# Antibody Fv replacements against a Cryptosporidium Hsp90 activator homologue

Target sequence: MTTISSKAYFRVPPSILYQSMLDERELTRLALGSPCKMDASIGGKFSLYNNYVEGEIEYLEPSRKIVQKWRCNSWKPDVYSKVTIEFLDIIGETDCTEIVLKQTSIPSLDKFGNPGCSDQCLIGWESNFWDRFEKVLGYPRLK

Starting Fv: VH: DVQLQQSGAELVRPGASVKLSCKASGYTFTNHAMHWVKQTPVHGLEWIGAINPETDFEAYSQKFKGKATKTADKSSSTAYMELRSLTSEDSAVYYCTILDAFWNYFEYWGQGTLVTVSS VL: DIVMTQSPKSMSMSVGERVTLSCKASENINRRLSWYQQKPEQSPKLLIYGATIRHTGVPDRFTGSGSATDFTLTLSSVQAEDLADYYCGQAQVLPATFGAGTKLELK

Structure prediction before any mutation:
Amino acid sequence: MTTISSKAYFRVPPSILYQSMLDERELTRLALGSPCKMDASIGGKFSLYNNYVEGEIEYLEPSRKIVQKWRCNSWKPDVYSKVTIEFLDIIGETDCTEIVLKQTSIPSLDKFGNPGCSDQCLIGWESNFWDRFEKVLGYPRLK
Amino acid sequence: DVQLQQSGAELVRPGASVKLSCKASGYTFTNHAMHWVKQTPVHGLEWIGAINPETDFEAYSQKFKGKATKTADKSSSTAYMELRSLTSEDSAVYYCTILDAFWNYFEYWGQGTLVTVSS
Amino acid sequence: DIVMTQSPKSMSMSVGERVTLSCKASENINRRLSWYQQKPEQSPKLLIYGATIRHTGVPDRFTGSGSATDFTLTLSSVQAEDLADYYCGQAQVLPATFGAGTKLELK
């Protein structure tokens, strides 16, 4: 079991980024048309990237924090990581956000015995979310 | 096994239109957008656009807007691309292909359809 | 649009030689680069995805490396069946874009 952290900085308010993580149509755009489903309530289930990712919302603090059970479909059945996403103001800046993501309990091996689950998650957050927030949704990225 | 079976070669006159087909099997058709790629010796591989009728996803390369129109028939698991106002520059091999949802590589390709535009 | 620049345009090799092909992206695409092989009159065939991960059935002599903007494909010992065109491509964002290709020929 491993832990990763991922950070990203944007010139948009926390409310915008928070909503984009929970909006089914925006998630589908981030997935370049792959099906996504999102029940944006505590206990709500979600499926991203044609069910490559699935999970359940554990906690919501509007515009500030999301906690999820989260797994790739390549992991053993019923193995979940915990993802905590925080949307923080940047000191000295208006309408800017620091995203801080922490993911714990990532399995060391997938269901086929392959290593690299944590590296795959880290790459996925950067490529499929943060970079696409800028390149697909048009949110200017800082640094 | 995933298969993408494309329609046969087309010989067409300038100014005409042609409609190419791509029949999918071995997966749930609506789980993936169908992508189209043009290949010529001069320009190599050029992405044309993509459509998924289930998700309302549709995208076109700016170069091909107005030239290409994509449709799909869920009941027959067949994607179509119509090329209009053909010129010699539209002579190419056209592929349908599927993009991996997470890693975003083109894993499965149709066999290609040769379109030849000649006077 | 992200421009993919491949080099060299072509090269002639003898069986057993080591070959390195280059691909450069105009923007950071992280590790979201794929390599394709295309033999005459065939459709492209995926070799490498995620910059470094071999697709199923691809021989060990093919190795992908690089990240961000600079990527390479290395064949450790070229075989006769490796005669083909090689393309890099990205679909991190749309439009998907491909390099102009490298033609590998045997002497």
């Amino acid at each position: 079991m491993t832990t990763i952290s991922s950070k990203a900085y944007f010139r948009v308010p926390p409310s915008i980024l928070y909503q984009s993580m929970l909006d089914e149509r925006e998630l589908t755009r981030l997935a370049l048309g792959s099906p996504c489903k999102m029940d944006a309530s505590i206990g709500g289930k979600f499926s991203l990237y044609n069910n490559y990712v699935e999970g359940e919302i554990e906690y919501l603090e509007p515009s500030r924090k999301i906690v999820q059970k989260w797994r790739c479909n390549s992991w053993k059945p019923d193995v979940y990581s915990k993802v905590t996403i925080e949307f923080l103001d940047i000191i000295g800046e208006t309408d800017c956000t620091e995203i801080v993501l922490k993911q714990t309990s990532i399995p060391s091996l997938d269901k086929f015995g392959n290593p690299g689950c944590s590296d795959q998650c880290l790459i996925g957050w950067e490529s499929n979310f943060w970079d696409r927030f800028e390149k697909v949704l048009g949110y200017p990225r800082l640094k | 096994d995933v298969q993408l079976q494309q329609s046969g070669a087309e010989l067409v006159r300038p100014g005409a239109s042609v409609k190419l087909s791509c029949k999918a099997s071995g997966y749930t058709f609506t789980n993936h957008a169908m992508h189209w790629v043009k290949q010529t010796p001069v320009h190599g591989l050029e992405w044309i656009g993509a459509i998924n009728p289930e998700t309302d996803f549709e995208a076109y390369s700016q170069k091909f807007k107005g030239k290409a129109t994509k449709t799909a028939d869920k009941s027959s698991s067949t994607a179509y691309m119509e090329l209009r106002s053909l010129t010699s520059e539209d002579s190419a091999v056209y592929y349908c292909t599927i993009l991996d949802a997470f890693w975003n590589y083109f894993e499965y390709w149709g066999q290609g359809t040769l379109v030849t535009v000649s006077s | 649009d992200i421009v993919m620049t491949q080099s060299p345009k072509s090269m002639s090799m003898s069986v057993g030689e080591r070959v390195t092909l280059s691909c450069k992206a105009s923007e950071n695409i992280n590790r979201r680069l794929s390599w394709y092989q295309q033999k005459p009159e065939q459709s492209p065939k995926l070799l490498i995805y995620g910059a470094t991960i071999r697709h199923t059935g691809v021989p060990d002599r093919f190795t992908g490396s690089g990240s961000a903007t600079d990527f390479t494909l290395t064949l450790s010992s070229v075989q006769a069946e490796d005669l083909a065109d090689y393309y890099c491509g990205q679909a991190q964002v749309l439009p998907a874009t491909f390099g102009a290709g490298t033609k590998l020929e045997l002497k």

The target is the Activator of Hsp90 ATPase homologue 1/2-like C-terminal domain-containing protein from Cryptosporidium. The site combines a loop from L32 to P35, an aromatic patch at Y49 and Y52, and a largely polar helical surface that includes Q120, S127, N128, D131, R132 and K135. The heavy chain covers the loop and the aromatic patch and reaches the helical surface, where most light-chain contacts lie.

All structures and outcomes here are computed, and none has been checked by experiment. Numbering runs sequentially along each chain, without an antibody numbering scheme. The starting Fv is the current lead until a variant improves on it.

## Step 1: heavy-chain N31Y/F102T

Heavy-chain N31 in CDR-H1 rests against target N50. F102 in CDR-H3 contacts target Y52 and N128, and its backbone hydrogen-bonds to N128. The N31Y/F102T variant is predicted to associate far less readily than the current lead. No reliable pose emerges, so the structure offers no explanation, and the two replacements cannot be judged separately.

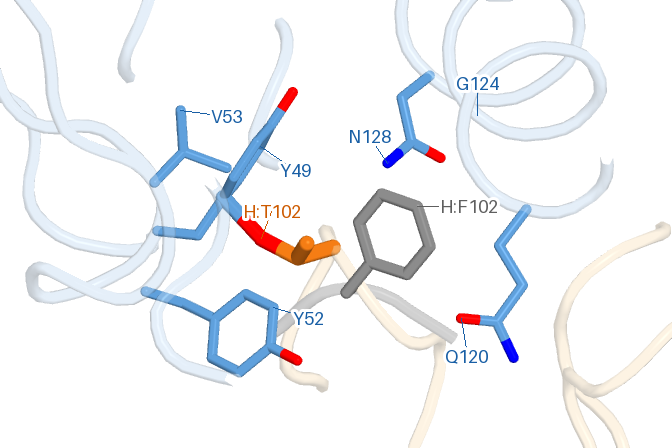
Heavy-chain F102T, with the old side chain gray, the new one orange, and target residues including Y49, Y52 and N128 blue. In every panel, a dashed line is a polar contact in that particular model; the text counts only contacts that most of the models share.

## Step 2: heavy-chain F57Y

Heavy-chain F57 in CDR-H2 lies against target L32 and G33. The F57Y variant's affinity is estimated to be far lower than the current lead's. Its placement is uncertain, but tyrosine adds only a hydroxyl, which may fit poorly against this nonpolar patch.

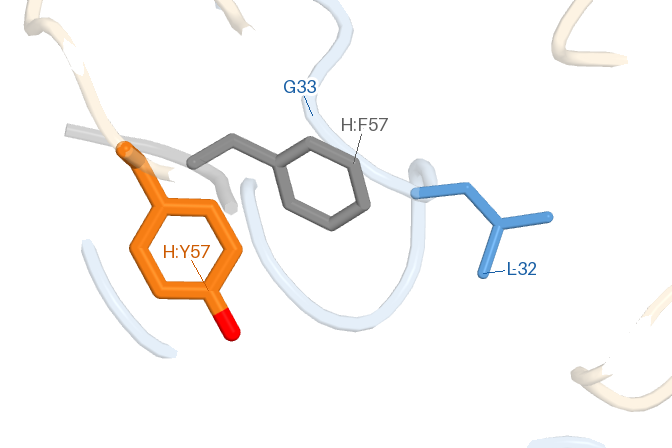
Heavy-chain F57Y laid onto the earlier design's pose, beside target L32 and G33.

## Step 3: light-chain L94P

Light-chain L94 in CDR-L3 touches target L32. The L94P variant is expected to bind far less avidly than the current lead. It has no dependable pose. Proline may both shorten the hydrophobic reach and constrain the loop.

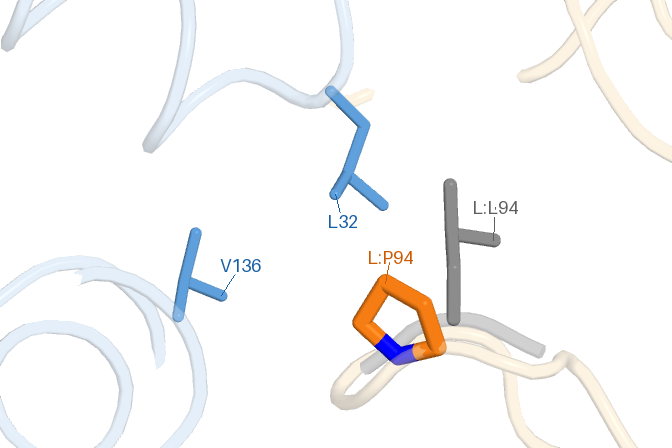
Light-chain L94P near target L32 and V136.

## Step 4: heavy-chain D56F/light-chain R32Y

Heavy-chain D56 in CDR-H2 only grazes target R25. Light-chain R32 in CDR-L1 contacts target S127 and hydrogen-bonds to N128. Predicted binding after D56F/R32Y is far weaker than the current lead's. Both replacements trade a charge for a ring, but the complex is poorly defined and neither can be singled out.

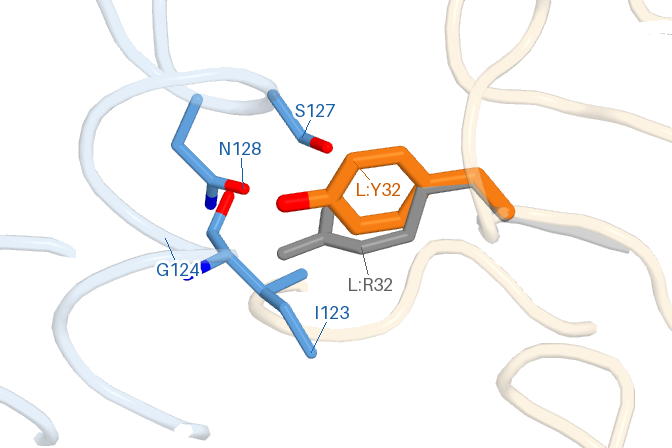
Light-chain R32Y laid onto the earlier design's pose, with target I123, G124, S127 and N128.

## Step 5: heavy-chain N31D/N104R

Heavy-chain N31 touches target N50, while N104 in CDR-H3 hydrogen-bonds to target R132. For N31D/N104R, the prediction is much worse binding than the current lead's. The pose is unresolved. An arginine facing target R132 could be repelled, although N31D may also contribute.

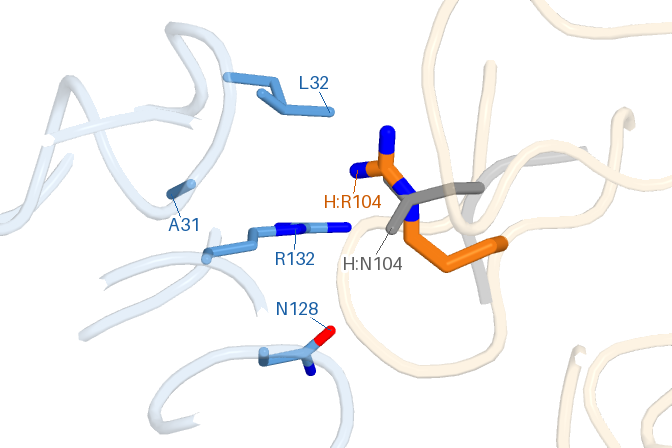
Heavy-chain N104R with target A31, L32, N128 and R132.

## Step 6: heavy-chain F57S

Serine replaces the heavy-chain ring that covers target L32 and G33. On evaluation, F57S is predicted to bind far more weakly than the current lead. No trustworthy pose is found. A small polar side chain probably cannot supply the ring's nonpolar surface.

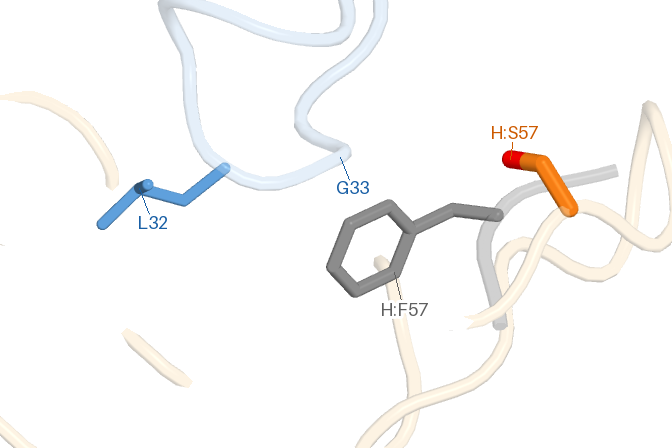
Heavy-chain F57S beside target L32 and G33.

## Step 7: heavy-chain A101Y

Heavy-chain A101 in CDR-H3 sits against target Y49. The A101Y variant is modelled as associating far less readily than the current lead. Its contacts cannot be assigned with confidence. A space that suits a methyl group may be too tight for tyrosine.

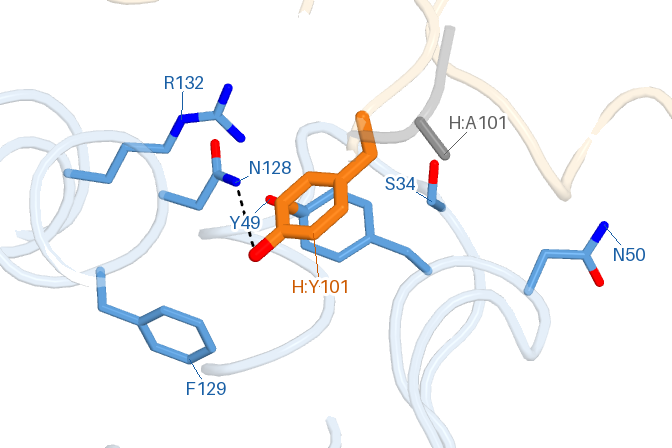
Heavy-chain A101Y among target residues including Y49, N128, F129 and R132.

## Step 8: heavy-chain W103E

Heavy-chain W103 in CDR-H3 leans on target Q120. The W103E variant's affinity is estimated to be far higher than the current lead's. The glutamate hydrogen-bonds to Q120, suggesting that this polar spot suits a carboxylate better than a bulky indole. W103E is carried forward.

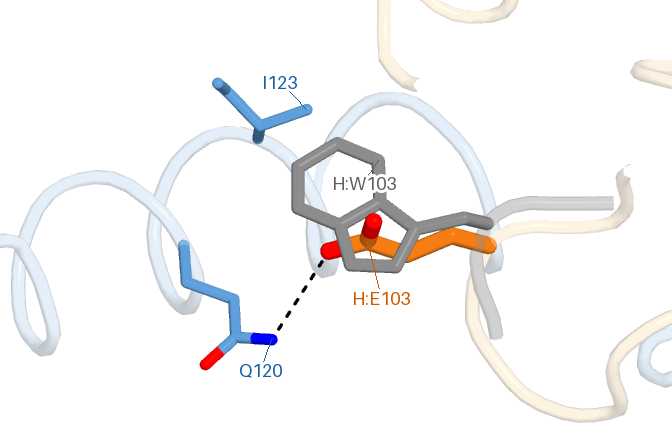
Heavy-chain W103E with target Q120 and I123.

## Step 9: light-chain N30S

Light-chain N30 in CDR-L1 hydrogen-bonds to target S127. The N30S variant is expected to bind far less avidly than the current lead, which now carries W103E. Serine keeps the bond, and a close approach of like charges between light-chain R32 and target R132 disappears. These contacts do not explain the loss.

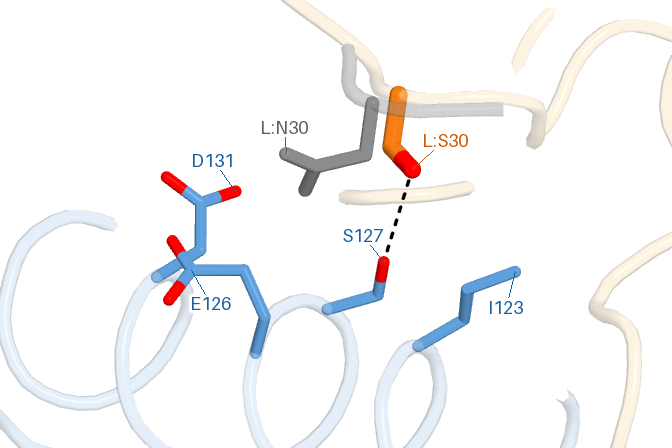
Light-chain N30S with target I123, E126, S127 and D131.

## Step 10: heavy-chain F57L/F102P

Heavy-chain F57 covers target L32 and G33. In the current lead, heavy-chain F102 touches target Y49, Y52, V53 and Q120, with a backbone hydrogen bond to N128. Computed binding after F57L/F102P is far weaker.

L57 makes no stable target contact, while P102 keeps Y49, Y52 and the backbone bond. Heavy-chain T55 leaves target P35, and light-chain R32 no longer sits near target R132. Lost packing at position 57 is a plausible cause, though this pair does not isolate it.

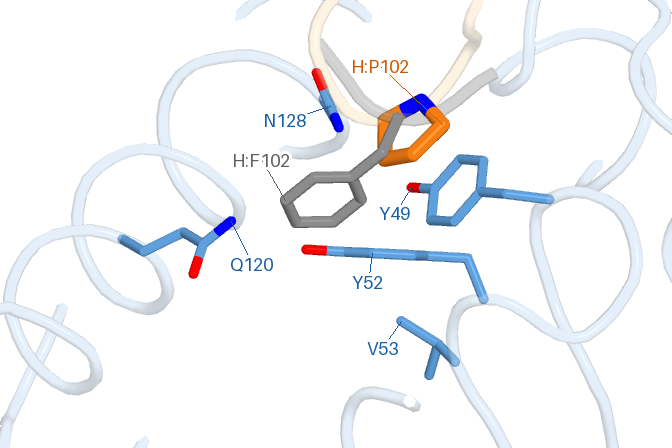
Heavy-chain F102P with target Y49, Y52, V53, Q120 and N128.

## Step 11: heavy-chain T55N/light-chain L94R

Heavy-chain T55 in CDR-H2 rests on target P35, and light-chain L94 on target L32. The prediction for T55N/L94R is much worse binding than the current lead's. No reliable arrangement emerges. Both replacements bring more polar groups to nonpolar partners, and either could be responsible.

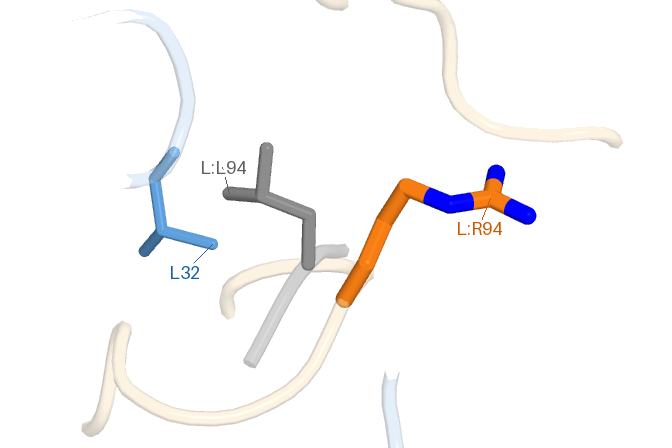
Light-chain L94R laid onto the earlier design's pose, beside target L32.

## Step 12: heavy-chain F57L

Leucine now replaces the heavy-chain ring over target L32 and G33 with no accompanying change. Evaluated alone, F57L is predicted to bind far more weakly than the current lead. The pose is uncertain, but this replacement could account for step 10 by itself. Together with the tyrosine and serine results, it suggests a need for a flat, wholly nonpolar ring.

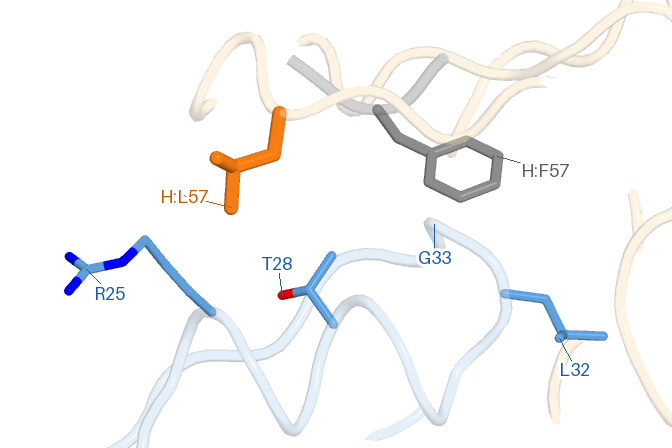
Heavy-chain F57L with target R25, T28, L32 and G33.

## Step 13: light-chain L94S

Serine replaces the light-chain leucine that meets target L32. The L94S variant is predicted to associate far less readily than the current lead. It cannot be placed reliably. Proline, arginine and serine all appear in losing variants, consistent with a preference for leucine's size and hydrophobicity.

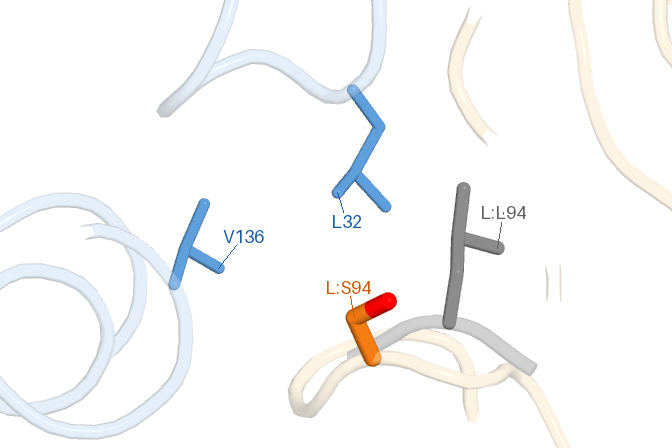
Light-chain L94S near target L32 and V136.

## Step 14: light-chain R32I

Light-chain R32 touches target S127, hydrogen-bonds to N128 and lies near the positive charge of R132. The R32I variant's affinity is estimated to be far lower than the current lead's. Isoleucine keeps the S127 contact but cannot bond to N128, and heavy-chain T55 loses target P35. The hydrogen bond may matter more than relief from charge repulsion.

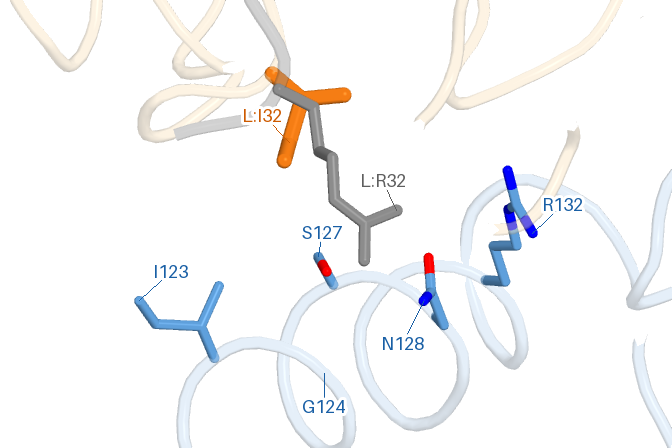
Light-chain R32I with target residues including S127, N128 and R132.

## Step 15: light-chain N30Y

Tyrosine replaces the light-chain asparagine that hydrogen-bonds to target S127. The N30Y variant is expected to bind more avidly than the current lead. Y30 lies across target E126, S127 and D131 and hydrogen-bonds to E126 and D131.

Elsewhere, heavy-chain T55 leaves target P35, and backbone bonds are lost from heavy-chain F102 to target N128 and from light-chain N28 to target K135. Tyrosine's reach, longer than that of asparagine or serine, probably outweighs these losses. N30Y joins W103E in the current lead.

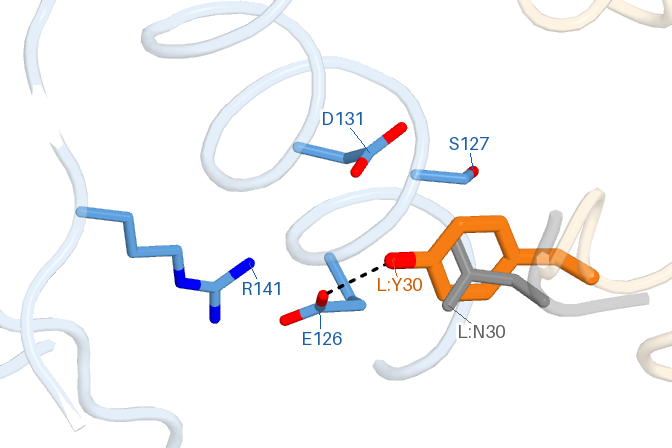
Light-chain N30Y with target E126, S127, D131 and R141.

## Step 16: heavy-chain F102P/light-chain R32K

Heavy-chain F102 now contacts target Y49, Y52 and Q120. Light-chain R32 hydrogen-bonds to target N128, close to R132. Predicted binding after F102P/R32K is stronger than the current lead's.

P102 keeps Y49 and Y52 but gives up Q120. K32 bonds to S127 as well as N128, still near R132, and heavy-chain D56 settles against target R25. Proline may stiffen CDR-H3 while lysine fits the polar surface better, but neither is tested alone. Both are carried forward.

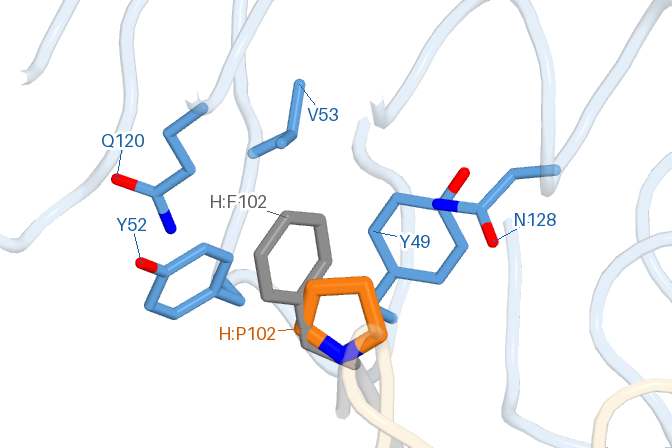
Heavy-chain F102P among target Y49, Y52, V53, Q120 and N128.

## Step 17: heavy-chain N52T

Heavy-chain N52 in CDR-H2 hydrogen-bonds to the backbone of target G33. For N52T, the prediction is about the same binding as the current lead's. Threonine keeps that bond and touches target P35, while heavy-chain N31 and E103 gain hydrogen bonds to target N50 and Q120, respectively. The retained bond may explain the tolerance, but it is unclear why the additions bring no gain. N52 stays.

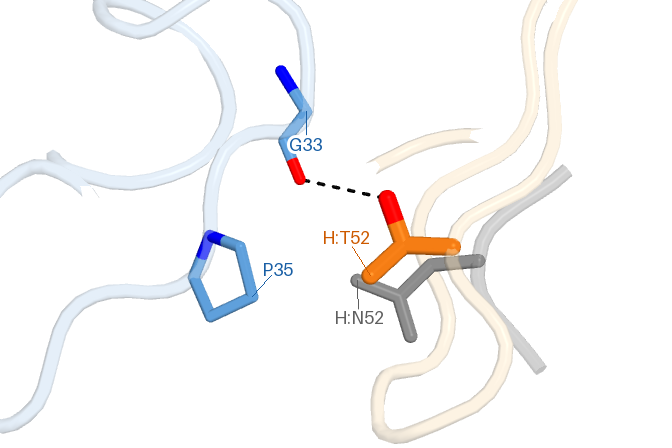
Heavy-chain N52T beside target G33 and P35.

## The resulting design

The best design carries heavy-chain F102P/W103E and light-chain N30Y/R32K. It is predicted to bind far better than the starting Fv, with a confidently modelled interface.

Final Fv: VH: DVQLQQSGAELVRPGASVKLSCKASGYTFTNHAMHWVKQTPVHGLEWIGAINPETDFEAYSQKFKGKATKTADKSSSTAYMELRSLTSEDSAVYYCTILDAPENYFEYWGQGTLVTVSS VL: DIVMTQSPKSMSMSVGERVTLSCKASENIYRKLSWYQQKPEQSPKLLIYGATIRHTGVPDRFTGSGSATDFTLTLSSVQAEDLADYYCGQAQVLPATFGAGTKLELK

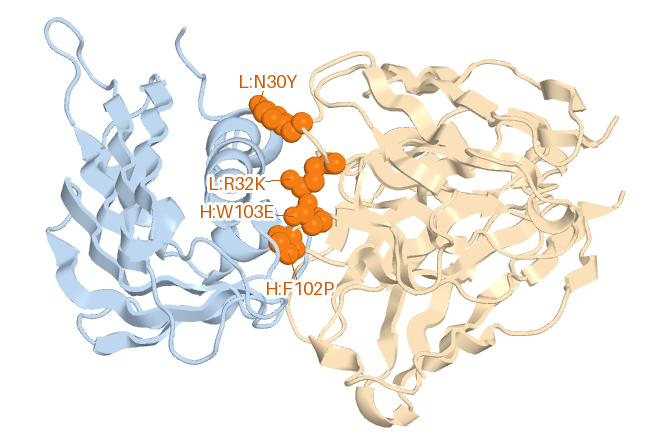
The whole final complex, with the target pale blue, the binder pale orange and the side chains that differ from the start as orange spheres.

## What this target wants

Around target L32, the predictions favor closely fitted hydrophobic groups: phenylalanine at heavy-chain 57 and leucine at light-chain 94. Beside target Y49 and Y52, they favor a small residue at heavy-chain 101 and accommodate phenylalanine or proline at 102. Asparagine or threonine at heavy-chain 52 can bond to the target G33 backbone.

Along the helical surface, they favor hydrogen-bonding side chains: tyrosine at light-chain 30 for target E126 and D131, and lysine or arginine at light-chain 32 for target N128. Glutamate at heavy-chain 103 gives the largest predicted gain, although its bond to target Q120 is absent from the final model, so removing tryptophan may be part of the benefit.

The final model also pairs heavy-chain N104 with target R132 and light-chain Q92 with target S127, D131 and R132. Salt bridges join heavy-chain D56 to target R25 and light-chain E27 to target K135. None of these positions is tested in isolation.

The predictions argue against removing or hydroxylating the ring at heavy-chain 57, adding aromatic bulk at heavy-chain 101, placing proline or polar residues at light-chain 94, shrinking light-chain 30, and making light-chain 32 nonpolar.